# Designing a nanobody against a Ralstonia ribosomal subunit interface protein

The target is the ribosomal subunit interface protein from Ralstonia: MVTHPVEVSFQDVPYSDAIQAAVSRFAARLDRLRCGITRCRAILTSGQATKRGPRCPFTAHIEVEIPGRRLVSDTVSDIDVHVALLGAFQDMVRAMQLAGPGG

Starting nanobody, numbered sequentially along its chain: EVQLVESGGGLVQAGGSLGLSCSASGLIFFLVLMGWYRQAPGKQREFVARIVFEDHINYADTVKGRFTISRDNAKNTVYLQMNSLKPEDTAVYYCSSQWGRDTTYWGQGTLVTVSS

Modelled complex:
């Protein structure tokens, strides 16, 4: 169970109980990887197609606050919002590993 | 190191059923997209099924209604239950795991042969 705010912002993306639950589960996993998280937020938007590839109508990124820092994942795009969200969480884990403890 | 190990392949009669499993190690399993692909002789590898999180599933049209993907995060295992098998389902079946958009891990594959 997390003890800090966990939010999902659905910007032109239909609300989904399944996505809300997935974000809450992943936030709990992030707490196990790094102590001191004070806020976790997932941002989902209806993305624009890129010029170089298939259209990717959804984007996702994750924001995590820790004492003295705010970590922001890369924005991940996919035609499937669930894939975009999962990719954004994968990138946040990478960012947390690169930042190091207390970083 | 990441390892994906498929099992459950074999010879089966048309109309029969077969269950595949894939054990994963070296991954943070709940964070990865898991899927199944197949490659028939002389053809390109094609998508079969994937599961995102525990409850978002996609199937190729050619297997929808006959195949079921599932995962067990406690056992780091993904499954593919194949029912109503047809000779055109004959292929080597590969387990896949996606980390990011640029990294896909593959198993060595398990052969499924469906005889008429």
């Amino acid at each position: 169970m997390v003890t800090h705010p966990v939010e999902v912002s659905f910007q032109d993306v239909p609300y989904s109980d399944a996505i809300q639950a997935a974000v809450s589960r992943f936030a709990a996993r992030l707490d196990r990887l790094r102590c001191g998280i004070t806020r976790c937020r997932a941002i989902l938007t209806s993305g624009q197609a890129t010029k170089r590839g298939p259209r990717c109508p959804f984007t996702a990124h994750i924001e995590v606050e820790i004492p003295g820092r705010r970590l922001v994942s890369d924005t991940v795009s996919d035609i499937d919002v669930h894939v975009a969200l999962l990719g954004a969480f994968q990138d946040m884990v990478r960012a947390m590993q690169l930042a190091g403890p207390g970083g | 190191e990441v390892q994906l190990v498929e099992s459950g392949g074999g010879l089966v009669q048309a109309g029969g059923s077969l269950g595949l499993s894939c054990s994963a190690s070296g991954l943070i399993f709940f964070l990865v997209l898991m899927g199944w692909y197949r490659q028939a002789p002389g053809k390109q590898r094609e998508f079969v099924a994937r599961i995102v999180f525990e409850d978002h599933i996609n199937y190729a049209d050619t297997v929808k209604g006959r195949f079921t993907i599932s995962r067990d995060n406690a056992k780091n295992t993904v499954y593919l239950q194949m029912n109503s098998l047809k000779p055109e389902d004959t292929a080597v079946y590969y387990c896949s795991s996606q980390w990011g958009r640029d990294t896909t891990y593959w198993g060595q594959g398990t052969l499924v042969t469906v005889s008429s």

Every structure and effect described here comes from a computer prediction, not a measurement.

## Design 1

What happens when the binder's CDR2 changes from F to A at position 53?

The replacement is predicted to be neutral, and the starting nanobody remains the parent, the sequence on which the next design is built. F53 lies against the target's helical residues A22, F26, H82, L85 and L86, whereas alanine only grazes F26. Binder F30 and L31 also change partners, but the contacts do not explain why losing the ring costs so little.

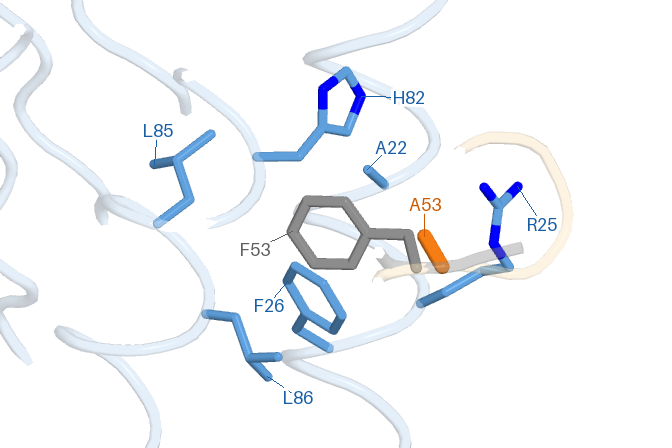
F to A at position 53, with the old side chain gray, the new one orange, and target A22, R25, F26, H82, L85 and L86 blue. These views use one predicted model apiece and draw its polar contacts as dashes; a bond that most other predictions lack is treated as absent in the text.

## Design 2

How does Q to V at position 98, in CDR3, affect the binder?

The prediction hardly moves, so Q98 stays. Both residues hydrogen-bond to target Q90 through the backbone, which probably makes this contact indifferent to the swap.

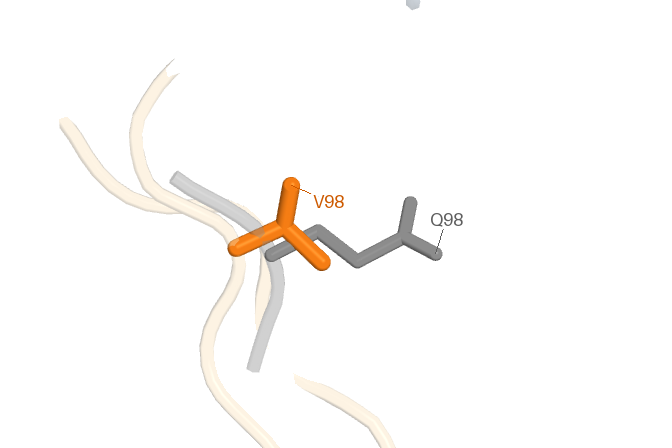
Q to V at position 98, with no target residue near enough to draw.

## Design 3

What follows from R to Y at position 50, in CDR2?

This design is predicted to bind better and becomes the parent. A salt bridge to target D80 gives way to a hydrogen bond, and the tyrosine rests against target V83. Binder F53 trades target F26 for F89, while binder L31 and L33 lose target V93 and V83, respectively. An uncharged side chain may suit this spot beside a hydrophobic residue better than arginine does.

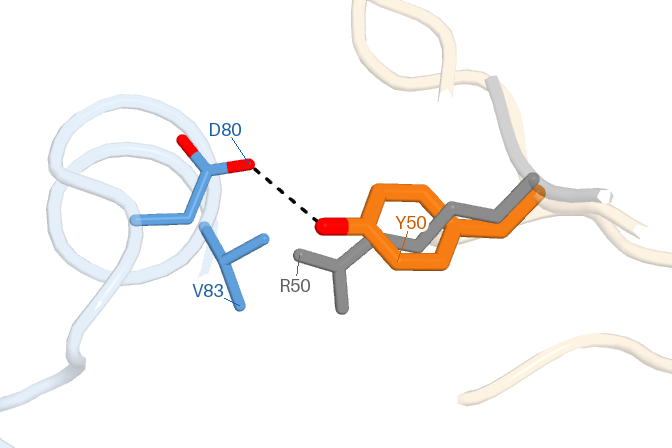
R to Y at position 50, beside target D80 and V83.

## Design 4

How does the binder fare with F to Y at position 53, in CDR2?

It comes out behind in the prediction, and F53 is kept. Phenylalanine sits among target A22, H82, L85, L86 and F89, but tyrosine meets only A22 and F26. Binder H56 also loses its hydrogen bond to target H82. Since alanine is tolerated in the starting nanobody, the likely trouble is fitting a hydroxyl into a largely nonpolar site, more than the lost contacts themselves.

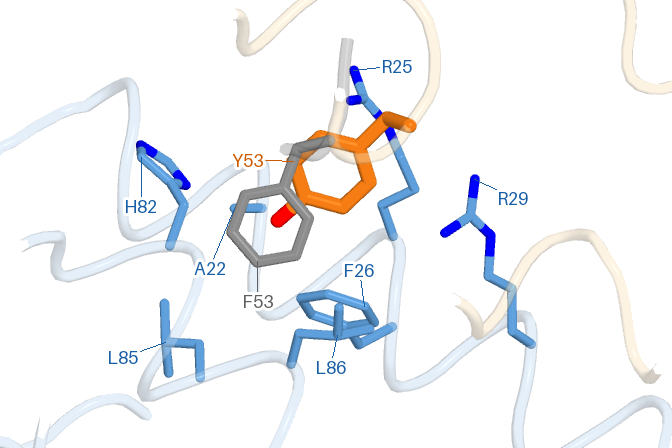
F to Y at position 53, among target A22, F26, H82, L85 and L86.

## Design 5

What is the effect of L to F at position 33, in the binder's CDR1?

The predicted effect is negative, so leucine stays. In the parent it only brushes target L86 and Q90, while phenylalanine presses against V83 and L86. The added contact does not account for the result, though a rigid ring may be awkward to accommodate here.

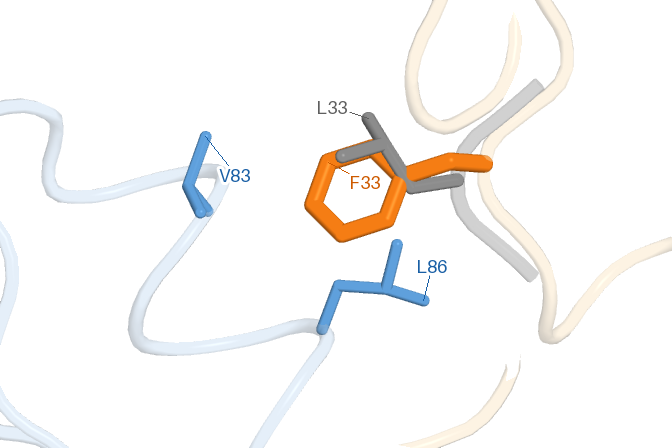
L to F at position 33, next to target V83 and L86.

## Design 6

Where does G to A at position 100, in CDR3, leave the binder?

It is about as likely to bind as the parent, by the model, and glycine is retained. The backbone hydrogen bond to target Q90 survives, and binder R101 gains contact with target V76. There seems to be room for a methyl group but little to gain from it.

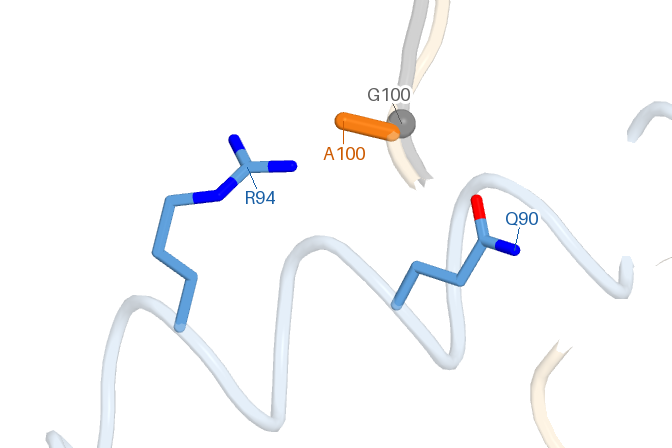
G to A at position 100, near target Q90 and R94.

## Design 7

What comes of V to D at position 32, in CDR1?

The design is predicted to bind far worse and is set aside. Valine makes only glancing contact with target L86 and Q90. Aspartate forms a salt bridge with target R29 and lies against L86, but the binder shifts on the target. Binder L31 loses target F26 and its backbone hydrogen bond to Q90, and binder F53 loses target L86. Accommodating a charge beside this hydrophobic surface apparently costs more than the salt bridge returns.

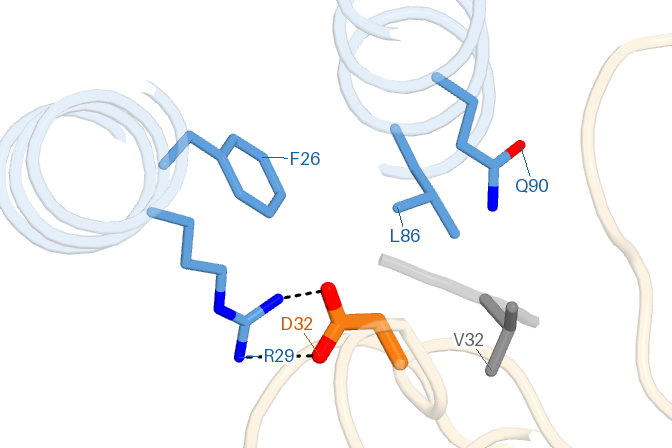
V to D at position 32, with target F26, R29, L86 and Q90.

## Design 8

How does F to W at position 30, in CDR1, compare with the parent?

It comes out ahead in the prediction, and W30 is carried forward. Phenylalanine contacts target A22, R25, F26 and F89, while tryptophan settles against F26 and R29. Its broad ring plausibly suits both an aromatic neighbor and the long arginine side chain. Nearby adjustments may contribute too: binder L31 exchanges target F26 for closer contact with Q90 and V93, and binder L33 regains target V83.

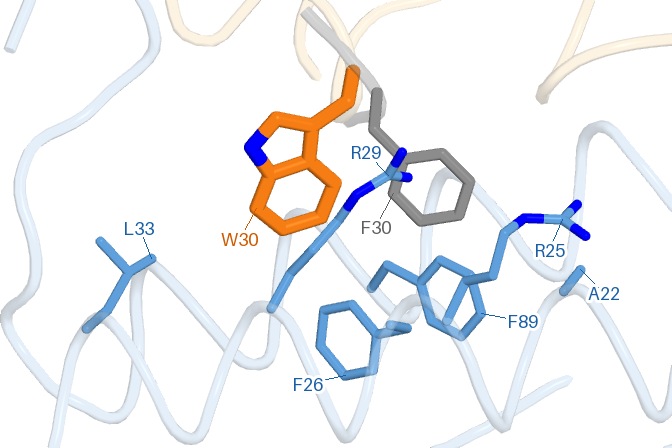
F to W at position 30, among target A22, R25, F26, R29 and F89.

## Design 9

What does L to F at position 27, in CDR1, do?

Predicted binding is essentially unchanged, and the parent stands. Leucine lies against P101 in the target's C-terminal loop, and their backbones share a hydrogen bond. Phenylalanine holds no lasting contact, while binder L31 recovers target F26. The link between position 27 and the loop appears dispensable.

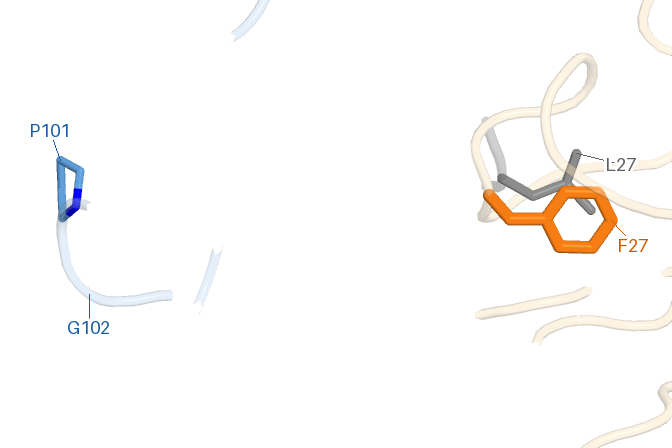
L to F at position 27, near target P101 and G102.

## Design 10

What happens with V to A at position 32, in CDR1?

The predicted effect is neutral, so V32 remains. Valine skims target L86, Q90 and P101, and alanine still skims L86 and Q90. Neighboring binder L33 moves from target V83 to L86. Valine probably contributes too little for its trimming to matter.

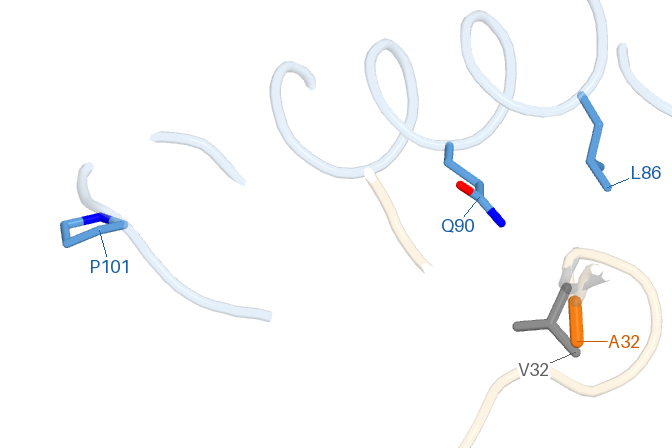
V to A at position 32, with target L86, Q90 and P101.

## Design 11

How does the binder respond to G to T at position 100, in CDR3?

It comes out level in the prediction, and the replacement is not adopted. Threonine gives up glycine's backbone hydrogen bond to target Q90 and leans on target R94. Binder W99 picks up a backbone hydrogen bond to Q90, which may offset the loss.

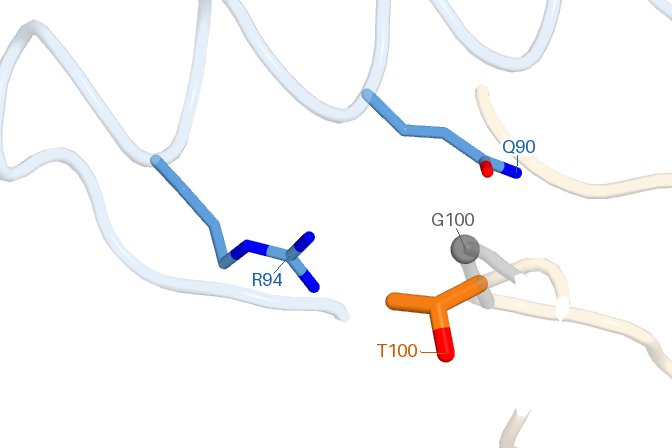
G to T at position 100, beside target Q90 and R94.

## Design 12

What follows from L to Y at position 31, in CDR1?

The design is much less likely to bind, by the model, and L31 stays. Leucine nestles against target F89, Q90 and V93. Tyrosine keeps V93 and the backbone hydrogen bond to Q90, but reaches across to target F26 and R29, hydrogen-bonding to the backbone of F26 and L30. Both this position and binder F53 lose target F89. The longer, polar-tipped ring seems a poor match for the space leucine fills.

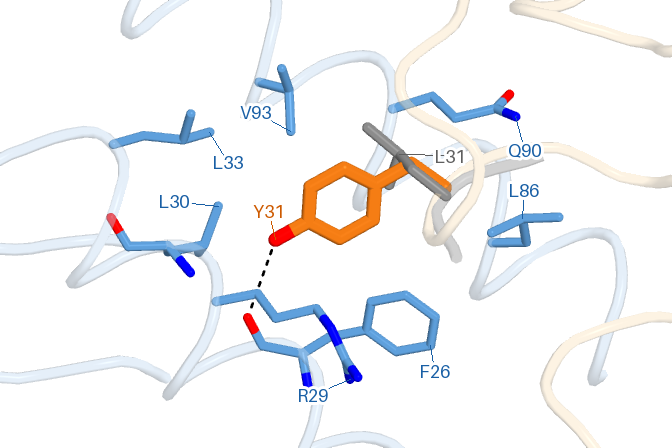
L to Y at position 31, among target F26, R29, L30, Q90 and V93.

## Design 13

What is the effect of L to K at position 31, in CDR1?

This replacement is predicted to be deleterious and is dropped. Lysine preserves the backbone hydrogen bond to target Q90 but loses leucine's close fit against F89, Q90 and V93. Together with the tyrosine result, this suggests that the site needs a compact hydrophobic side chain and that the backbone bond alone is not enough.

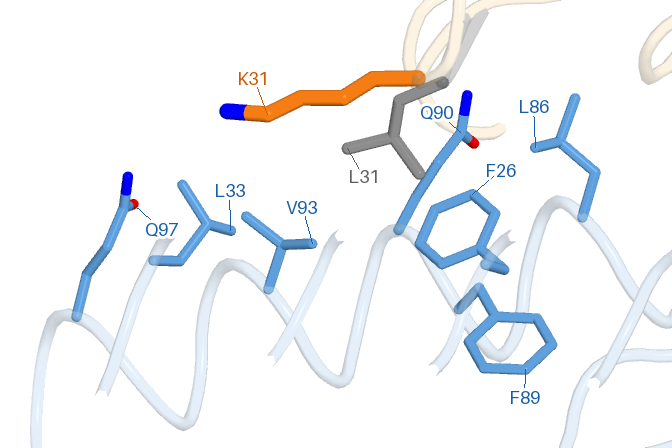
L to K at position 31, with target F26, L86, F89, Q90 and V93.

## Design 14

How does L to I at position 27, in CDR1, compare with the parent?

The two are predicted to bind about equally well, so L27 is kept. Isoleucine loses the backbone hydrogen bond with target P101 and retains only faint contact with it. As with phenylalanine, loosening this attachment seems to matter little.

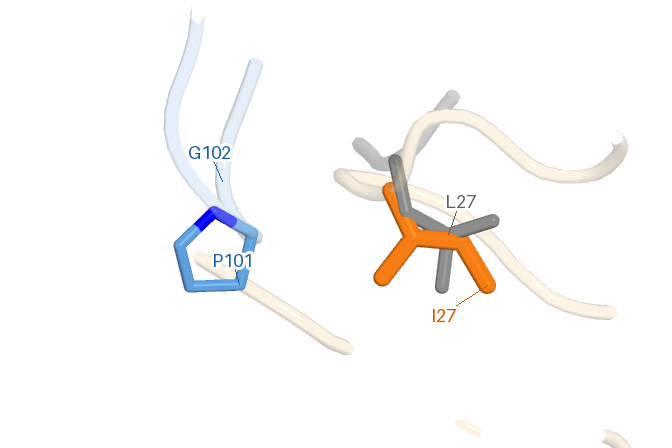
L to I at position 27, near target P101 and G102.

## Design 15

What comes of V to W at position 32, in CDR1?

The replacement is predicted to be beneficial, and this design becomes the parent. Where valine only grazes target L86, Q90 and P101, tryptophan rests against P101. Binder W99 gains target A99, binder T103 gains P101, and binder L33 moves from target V83 to L86. Aromatic rings pair well with proline, so W32 may help gather the target's C-terminal loop against the binder, with a reach that valine, alanine and aspartate lack.

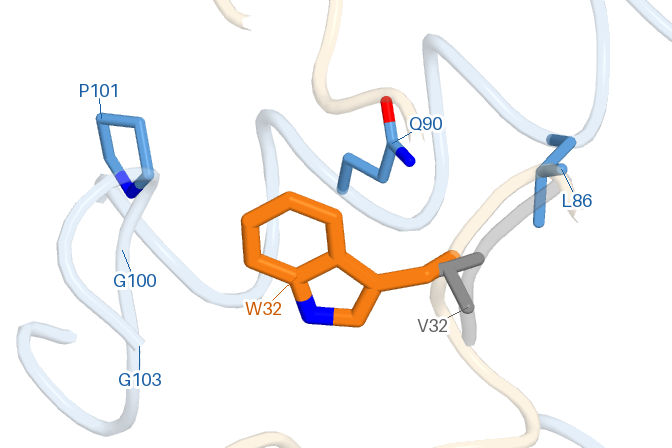
V to W at position 32, with target L86, Q90, G100, P101 and G103.

## Design 16

Where does L to R at position 33, in CDR1, leave the binder?

It is neither more nor less likely to bind, by the model, and leucine stays. Leucine's contact with target L86 gives way to light touches on V83, L86 and Q90. Flexible arginine may adapt where the rigid phenylalanine cannot, although those two replacements are made in different parents.

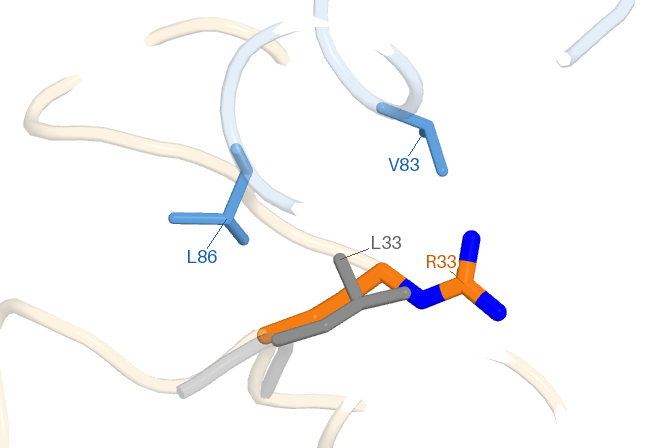
L to R at position 33, next to target V83 and L86.

## Design 17

What does E to A at position 54, in CDR2, do?

The design is predicted to bind worse, so E54 is retained. Glutamate lies along target R25 and forms salt bridges with R25 and R29, whereas alanine has no persistent contact. Losing the negative charge that complements this basic side of the helix is the likely cause.

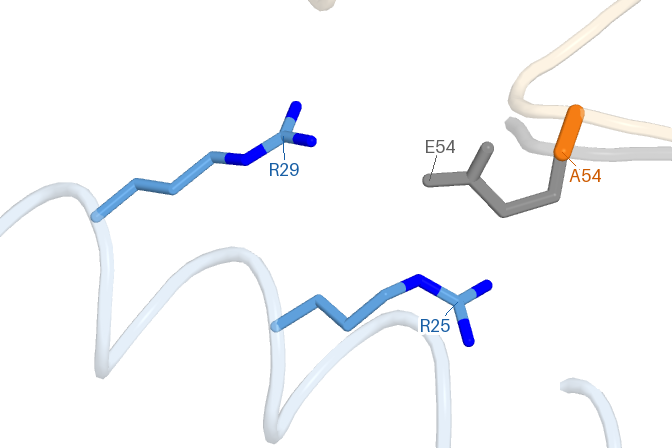
E to A at position 54, beside target R25 and R29.

## Design 18

How does the binder fare with Y to V at position 50, in CDR2?

The replacement is predicted to be neutral, and Y50 remains. Valine loses both the hydrogen bond to target D80 and the contact with V83, but binder N58 now hydrogen-bonds to D80 and may compensate. The earlier gain from tyrosine could therefore owe as much to removing arginine as to adding a ring.

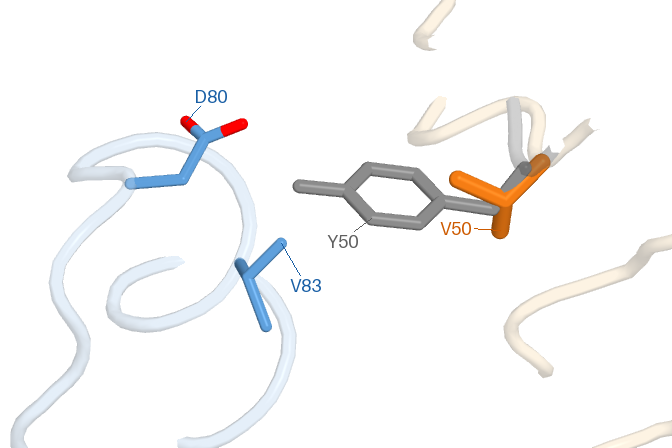
Y to V at position 50, with target D80 and V83.

## The resulting nanobody

Design 15 is the best overall and is predicted to bind far better than the starting nanobody, with a confidently modelled interface. It carries R to Y at position 50, F to W at position 30 and V to W at position 32.

Final sequence: EVQLVESGGGLVQAGGSLGLSCSASGLIFWLWLMGWYRQAPGKQREFVAYIVFEDHINYADTVKGRFTISRDNAKNTVYLQMNSLKPEDTAVYYCSSQWGRDTTYWGQGTLVTVSS

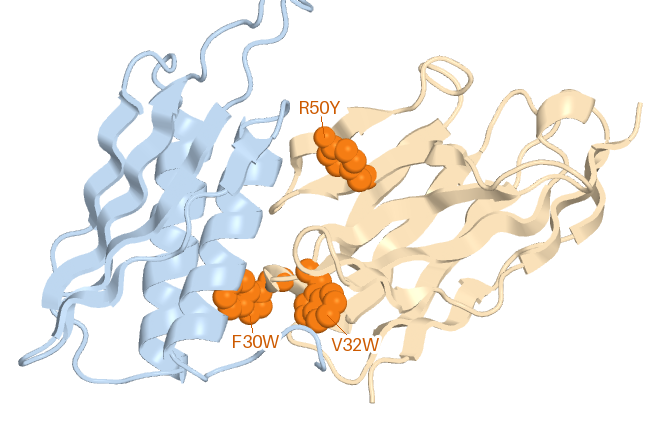
The final complex, with the target pale blue, the binder pale orange and the side chains that differ from the start as orange spheres.

## What this target wants from a binder

The predictions favor a hydrophobic CDR1 with side chains sized to each site. That means tryptophan at position 30 against target F26 and R29, leucine at 31 against target F89, Q90 and V93, and tryptophan at 32 against target P101.

In CDR2, they favor an uncharged tyrosine or valine at position 50 and an acidic residue at 54, facing target R25 and R29. Binder F53 covers the nonpolar patch around target L85 and L86, although alanine is tolerated in the starting nanobody. Binder V52 and H56 meet target H82, and binder W99 spans target Q90 and the C-terminal loop, but these positions are untested. Positions 27, 98 and 100, which bond through the backbone, accept the replacements tried.

The predictions argue most strongly against aspartate at binder position 32 and tyrosine at 31, and also against lysine at 31, phenylalanine at 33, tyrosine at 53 and alanine at 54. A new salt bridge or hydrogen bond appears to be a poor trade when it disturbs the hydrophobic fit against the target's helices.